# Reading a minibinder interface against a Robinsoniella protein

The target is a DUF4406 domain-containing protein from Robinsoniella.

Target sequence: MKKLFISQPMNGKTDMEILEERKIALHKAKEILGEDVEVIDTFYTDLNQDAKPLEYLARSISDLAKADIAYFAKGWEEKRGCKIEYECATQYGIHTITDSSKECLWEFYWDCGRQGSVESIFKATKEEVDAAIGKEVYFGEILGKHSEVYGIIEDGEIELVSADPLIVKYATESGYNPLDYLRYECSVCGDPTPAEEWDFEKGICSYCSEKL

Starting minibinder: MKKSISSPAFNFFIFGISPRIHSKDKEVIKEAAKEVKDFIKENSKSLSEERMRLLNFLYVKLKIKLIELSK

Predicted starting complex, target first:
């Protein structure tokens, strides 16, 4: 069975947040590898309470060496131990997934011909943008009556403007953010469903969820 | 590996773009935004962090103006 290493900052997180992050990591690793994975146990009961941080890191890196894939949970960029683990993983060719909490500034453009164009500058994480590629957005009649603007977001239609924290901090969002117009396809009824009518827990529309 | 862009050359580029931010002509704004984006791409390895940041602020300002003029 393939092995998953999770690099997870703990400070300021509840037990539920930690558990949810580990579920996300497991799900993403299974998707990427196309098979079941086992999370490497990193609870180090054989280290005493006087163990230095470097001793814990040494054990963590030993476990990383056993991994087929490594997941770096939200906040990892701010933690010394996680950054060292990331460097080790990338330099030694272990497949890595990151859950970046870092917002970037993105731009979106659709040429709608005679109707005009849909443009925006918006803030989002790389993960949020990547998750939107291949999804349907439904803007509706934003370019005029009797015309609906909708379609699948294709690769290249959302472009990175800047990852610079100062740019992102001071930038003003403008236009129609495509991430606010995502539609979710219900597996039961097949209807494209807006977020407010979607049961995220069951992964189907609220109408179908109530019948089931 | 590559020489830095001289201060007069950089300032000349900025002086050519900055007045266009106030244009009410959508095509003027669109062309200016493209020029800034192309300049960043062509000179990414020879621009300091400070100059890159200035160019990115300028690009964002032009893009927001373009979006406003397209409403």
């Amino acid at each position: 069975m393939k092995k998953l290493f999770i690099s997870q900052p703990m400070n300021g997180k509840t037990d539920m947040e930690i558990l949810e992050e580990r579920k996300i990591a497991l799900h993403k690793a299974k998707e990427i590898l196309g098979e079941d994975v086992e999370v490497i146990d990193t609870f180090y009961t054989d280290l005493n309470q006087d163990a230095k941080p470097l001793e814990y890191l040494a054990r963590s890196i030993s476990d990383l060496a056993k991994a087929d894939i490594a997941y770096f949970a939200k906040g990892w960029e701010e933690k010394r131990g996680c950054k060292i683990e990331y460097e080790c993983a990338t330099q030694y060719g272990i497949h890595t997934i990151t859950d970046s909490s870092k917002e970037c500034l993105w731009e979106f453009y659709w040429d709608c011909g005679r109707q005009g164009s849909v443009e925006s500058i918006f803030k989002a994480t790389k993960e949020e943008v990547d998750a939107a590629i291949g999804k349907e957005v439904y803007f509706g009649e934003i370019l005029g009556k009797h015309s609906e603007v909708y379609g699948i977001i294709e690769d290249g239609e959302i472009e990175l403007v800047s990852a610079d924290p100062l740019i992102v901090k001071y930038a003003t969002e403008s236009g129609y953010n495509p991430l606010d117009y995502l539609r979710y396809e219900c597996s039961v009824c097949g209807d494209p469903t807006p977020a407010e009518e979607w049961d995220f827990e069951k992964g189907i529309c609220s109408y179908c969820s109530e019948k089931l | 590996m590559k020489k830095s862009i001289s201060s007069p050359a950089f300032n000349f580029f900025i002086f050519g773009i900055s007045p266009r931010i106030h244009s009410k002509d959508k095509e003027v704004i669109k062309e200016a935004a493209k020029e800034v984006k192309d300049f960043i791409k062509e000179n990414s390895k020879s621009l300091s962090e400070e100059r890159m940041r200035l160019l990115n602020f300028l690009y964002v300002k032009l893009k927001i103006k373009l979006i406003e003029l397209s409403k």

All structures and binding effects here are computed, and none has been checked by experiment.

## 1. I64Y

Here's what I64Y does to this binder: it lowers predicted affinity. In the binder's third helix, I64 rests against the target's loop residues T172 and S174. Tyrosine keeps those contacts, reaches target I121 and hydrogen-bonds to the T172 backbone, but binder V60 loses touch with target L105. The bulky ring may gain its contacts at the expense of the neighbouring fit. The starting design remains the current lead.

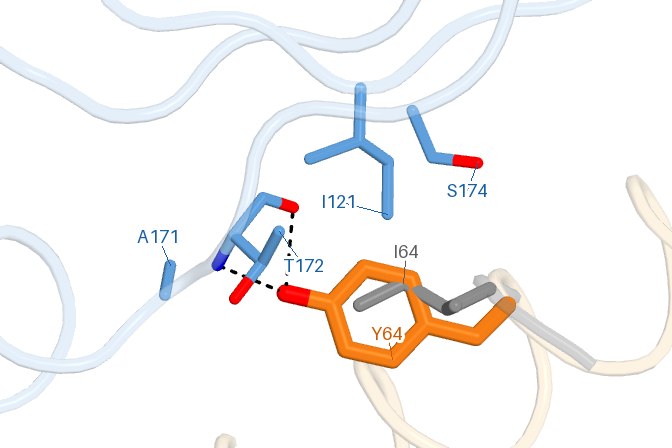
I64Y near target I121, A171, T172 and S174, with the old side chain gray, the new one orange and the target's residues blue. Here and below, any dashes link polar atoms that lie close in one sampled model; the text goes by what most predictions agree on, which may be fewer bonds.

## 2. S7D and I64V

This mutant is predicted to be a better binder than the current lead. Position 7, in helix 1, has no stable target contact as serine or aspartate. Valine at 64 keeps target S174 and gives up T172. A smaller hydrophobic group may sit more comfortably against that loop, but neither substitution is tested alone, so I can't assign the credit. Both carry forward into the new lead.

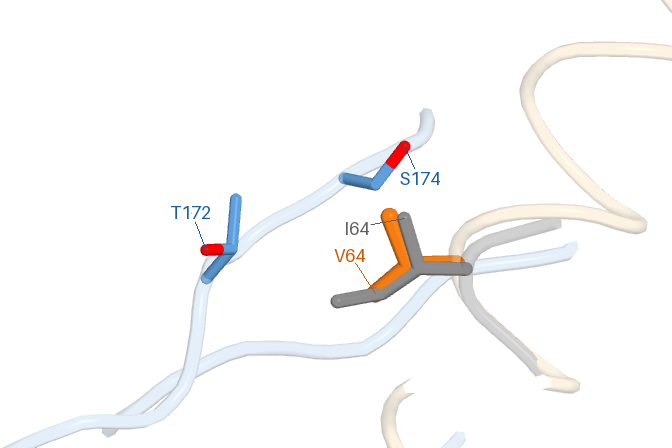
I64V beside target T172 and S174.

## 3. F57L and I67V

Against the current lead, F57L with I67V likely loses on binding, and by a lot. In the lead's helix 3, F57 lies against target I167, and I67 against target E119, S120 and S174. Both replacements are smaller hydrophobes that might leave gaps, but the mutant has no reliable modelled placement to check that against. Neither is kept.

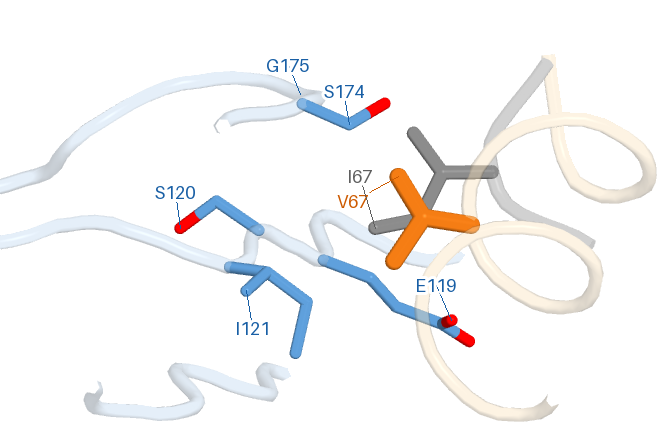
I67V with target E119, S120, I121, S174 and G175.

## 4. V64S

The way I see it, V64S is a predicted loss for binding. Valine sits against target S174, whereas serine only grazes T172 and S174. With tyrosine also faring poorly, I infer that position 64 suits a modest nonpolar side chain, large enough to meet the loop without crowding it. Valine stays.

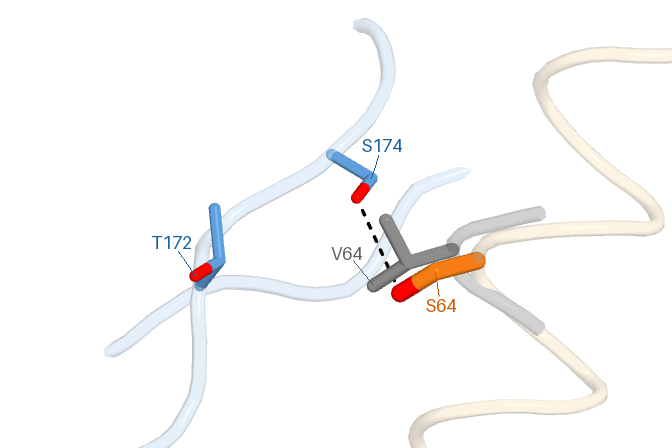
V64S next to target T172 and S174.

## 5. K37Y and F57Y

This mutant, set against the current lead, is expected to be a much weaker binder. K37, in the binder's second helix, forms salt bridges with the target's strand residues E107 and E159, which neutral tyrosine cannot reproduce. F57Y adds a hydroxyl to the ring that meets target I167. The lost charge is a plausible culprit, but the binding geometry is too uncertain to separate the effects. The lead is unchanged.

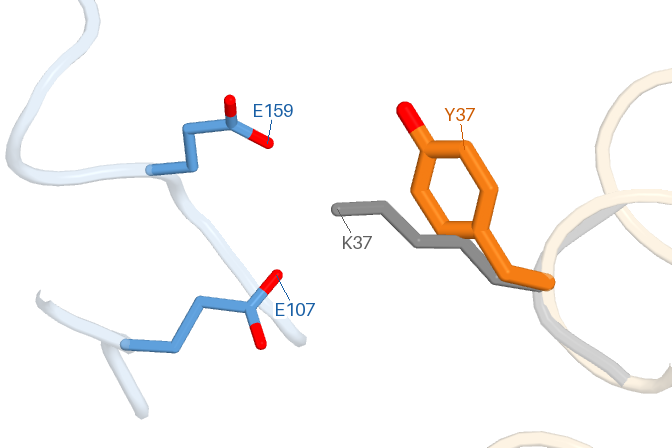
K37Y near target E107 and E159, with the mutant laid onto the earlier design's pose.

## 6. K37Y and R53V

Under K37Y and R53V, predicted binding is far worse. R53, in binder helix 3, pairs its charge with target D164 and lies against the target's helical L166 and I167. Valine is short and uncharged, and K37Y also removes the positive partner of target E107 and E159. No dependable complex emerges, perhaps because this acidic surface needs those charges. Both substitutions are dropped.

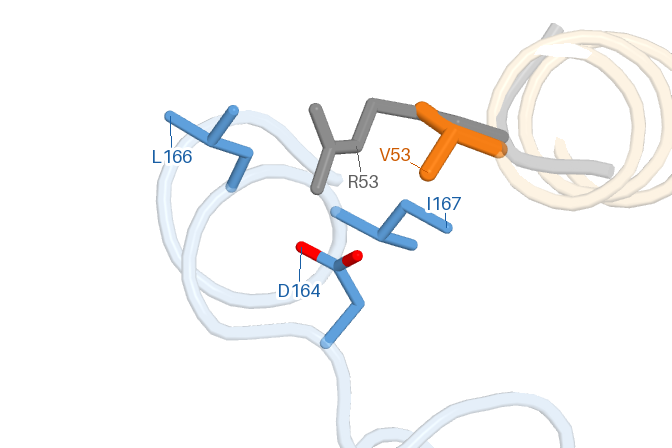
R53V with target D164, L166 and I167.

## 7. K37R

Here's what K37R does: it leaves predicted affinity about the same. Arginine preserves the salt bridges to target E107 and E159 and adds a hydrogen bond to the backbone of target L160, with no evident benefit. This suggests that a long, positive side chain is what counts here, and either one will serve. The lead keeps lysine.

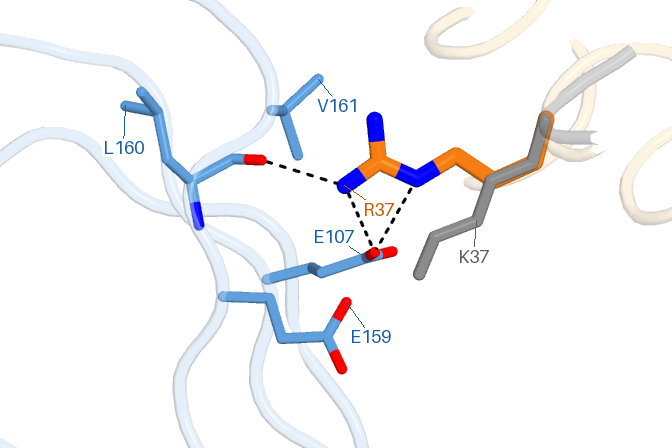
K37R with target E107, E159, L160 and V161, the old binder laid onto the new pose.

## 8. K63Y

The K63Y mutant is modelled as a far worse binder than the current lead. From helix 3, K63 makes salt bridges to target E107 and E119 while touching target I121. Lysine suits that mixed patch, with a charged tip on a flexible hydrocarbon stem. Tyrosine offers neither the charge nor the flexibility, which may be why the mutant cannot be placed with confidence. K63 stays.

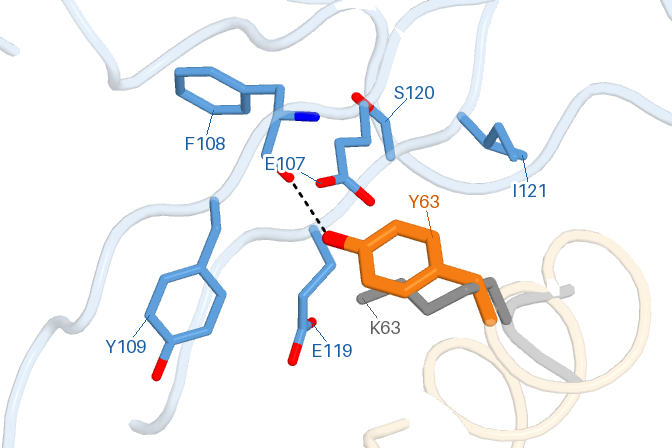
K63Y among target E107, F108, Y109, E119, S120 and I121.

## 9. R53E and V64H

Against the current lead, this pair likely loses heavily on binding. R53E puts a negative charge where arginine paired with target D164, and V64H puts a larger, polar ring where valine met target S174. Repulsion and crowding are both reasonable guesses, but there is no trustworthy pose to decide between them. Neither substitution carries forward.

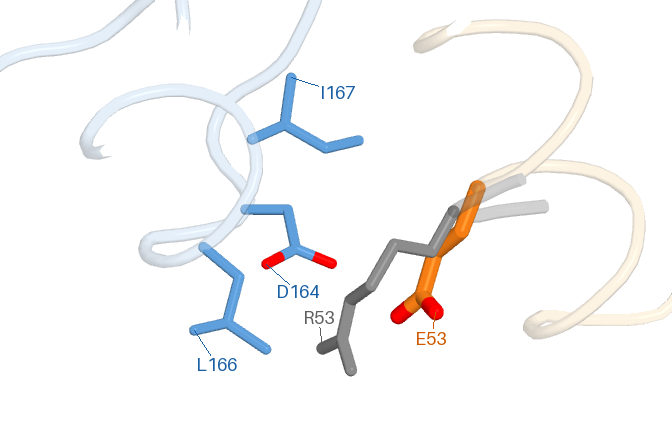
R53E near target D164, L166 and I167.

## 10. R53M

As I read it, R53M is a large predicted loss for binding. Methionine retains the contacts with target L166 and I167, and binder F57 even picks up target Y170, but the salt bridge to target D164 is gone. Hydrophobic contact alone apparently cannot replace that charge pairing, so the lead keeps arginine.

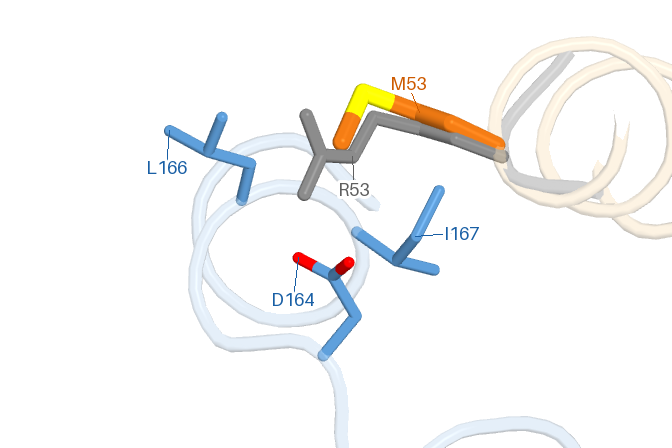
R53M beside target D164, L166 and I167.

## 11. F57Y and Y59R

Set against the current lead, this mutant is predicted to bind much more weakly. In helix 3, Y59 hydrogen-bonds to target E107 and rests against E107 and V161. Arginine could in principle pair with the glutamate, but it removes the aromatic ring, while F57Y makes the partner of target I167 more polar. The model settles on no convincing arrangement, leaving the cause open. Both are discarded.

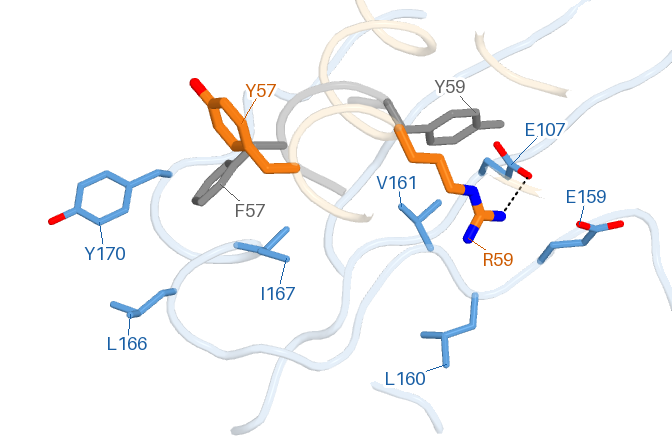
Y59R and F57Y with target E107, E159, L160, V161, L166, I167 and Y170.

## 12. Y59R and L66M

Under Y59R and L66M, binding is expected to be far worse, and again the complex is poorly defined. Binder L66, also in helix 3, only brushes target E119 in the lead, and methionine is a fairly conservative replacement. That makes me suspect the loss of Y59's ring against target E107 and V161, although Y59R is never tested alone. The lead stands.

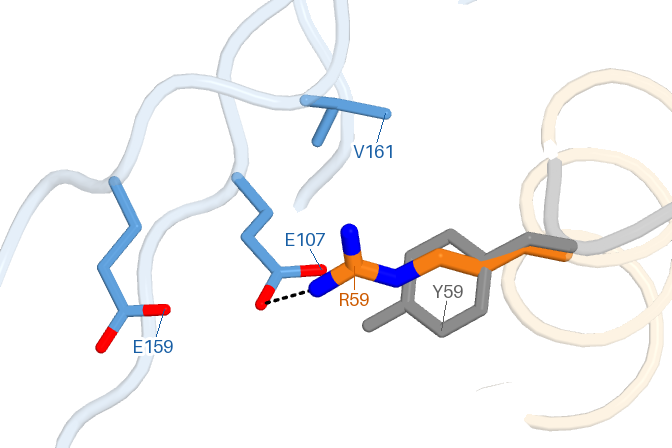
Y59R near target E107, E159 and V161.

## 13. R53K

Here's what R53K does to the binder: it sharply lowers predicted affinity. Lysine still forms a salt bridge with target D164 and touches D164 and I167, but it no longer reaches L166. Methionine kept the hydrophobic contacts without the charge, and lysine keeps the charge without all the contacts. Arginine, with its longer reach and broad, flat tip, seems to be needed to do both jobs, and it stays.

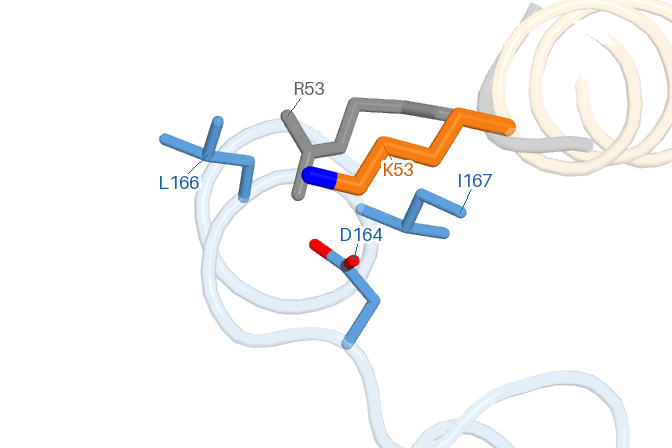
R53K alongside target D164, L166 and I167.

## 14. E68Y

The E68Y mutant comes out as a far worse predicted binder than the current lead. Near the end of helix 3, the lead's E68 hydrogen-bonds to target S174, while tyrosine finds no lasting contact. A carboxylate is a good acceptor for a serine hydroxyl and may secure this end of the helix, though that alone hardly explains so large a drop. E68 is retained.

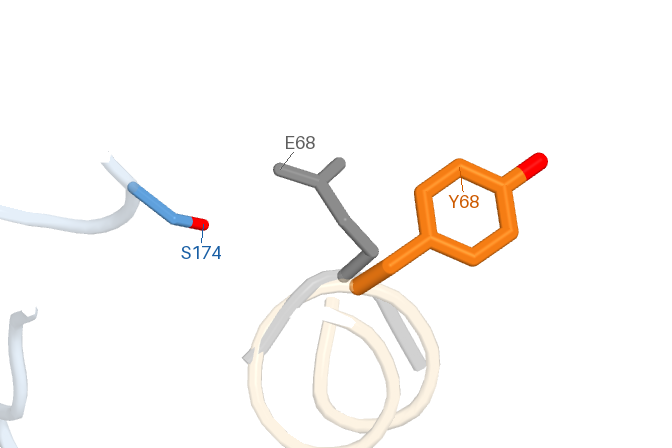
E68Y near target S174.

## 15. N56Q

Against the current lead, N56Q likely wins on binding. N56, in helix 3, contacts target I167. Glutamine keeps that contact and also lies against the target's strand residue S162, forming a hydrogen bond with it. The extra methylene probably brings the same amide chemistry within reach of a polar partner. This mutant becomes the current lead.

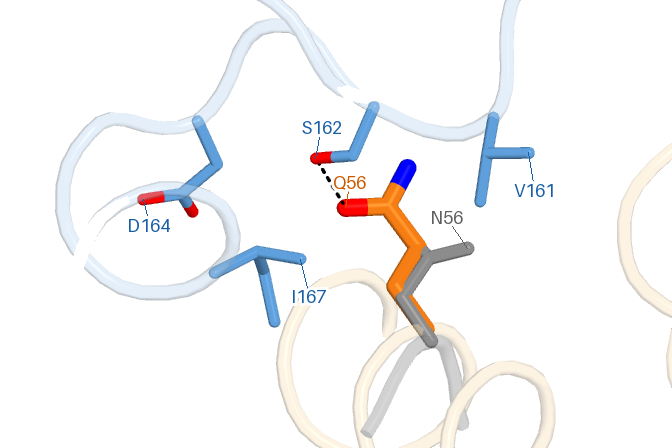
N56Q with target V161, S162, D164 and I167.

## 16. Y59D

The way I see it, Y59D is a major predicted loss for binding. Aspartate holds no steady target contact, giving up tyrosine's hydrogen bond to E107 and its fit against E107 and V161. Binder K37 also loses its salt bridges to target E107 and E159. An unfavorable approach between binder E49 and target D164 disappears too, but evidently doesn't compensate.

A short acid probably suits this acidic patch badly. Since the mutants with arginine here also fared poorly, the ring itself may matter as well. Y59 stays.

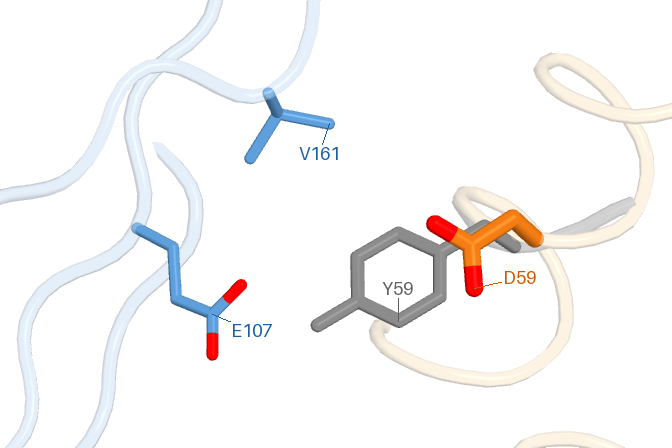
Y59D beside target E107 and V161.

## 17. K30R and F57W

This mutant, set against the current lead, is modelled as a roughly equivalent binder. In helix 2, K30 has no consistent target contact, and arginine only skims target E119. Tryptophan at 57 keeps target I167 and spreads onto Y170 and A171. There appears to be room for a larger ring, but the added contacts bring the pair no net gain. Neither is adopted.

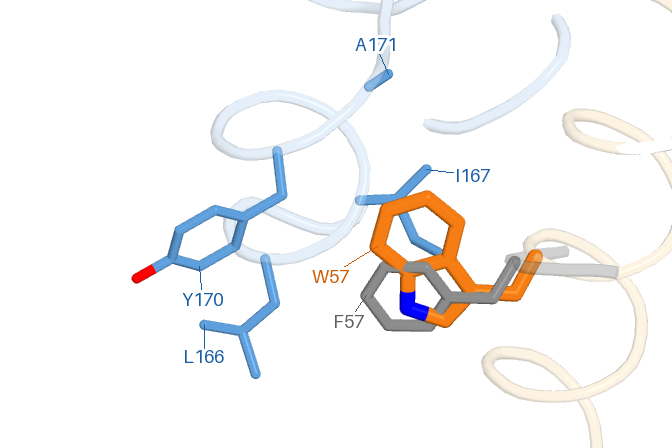
F57W with target L166, I167, Y170 and A171.

## 18. S4E and K71Q

Under S4E and K71Q, predicted binding is essentially unaffected. Both sit in loops at the binder's ends. Position 4 stays out of steady contact with the target, and position 71 goes from no stable contact to a glancing one with target G175. They are probably too peripheral to matter much, and the lead is unchanged.

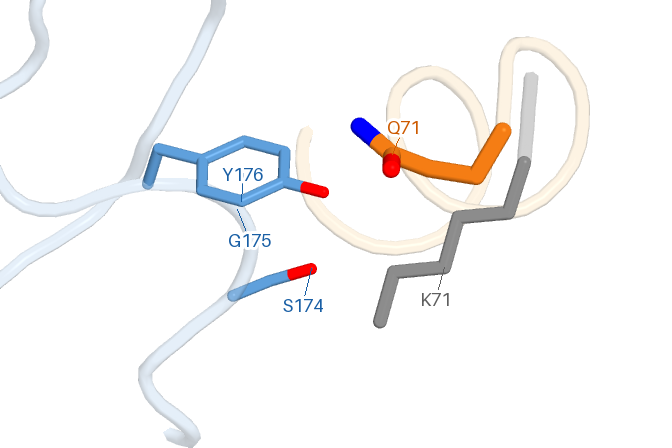
K71Q near target S174, G175 and Y176.

## What the target favors

The best design overall is mutant 15, carrying S7D, N56Q and I64V. It is predicted to bind better than the starting design, with a confidently modelled interface.

Final minibinder: MKKSISDPAFNFFIFGISPRIHSKDKEVIKEAAKEVKDFIKENSKSLSEERMRLLQFLYVKLKVKLIELSK

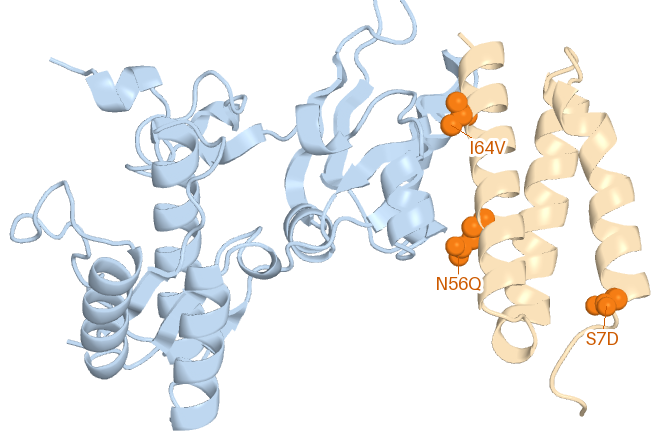
The final complex, with the target pale blue, the binder pale orange and the side chains that differ from the start as orange spheres.

Binder helix 3 carries most of the interface, helped by position 37 in helix 2. The predictions favor positive side chains facing the target's acids: lysine or arginine at 37 for E107 and E159, lysine at 63 for E107 and E119, and specifically arginine at 53 for D164, L166 and I167. They also favor binder Y59 against target E107 and V161, Q56 reaching target S162, and E68 hydrogen-bonding to target S174.

For nonpolar contact, the preferred design has phenylalanine at 57 against target I167, with tryptophan apparently tolerated, and compact valine at 64 against target S174. Binder V60 on target L105 and I67 on target E119, S120 and S174 complete the surface, though neither is varied alone.

The predictions argue against removing the interface's positive charges, putting an acid at 59, or using tyrosine or serine at 64. They also discourage adding bulk just to make more contacts: the substitution that helps on its own is a small extension that keeps its old contact and reaches a matching polar partner.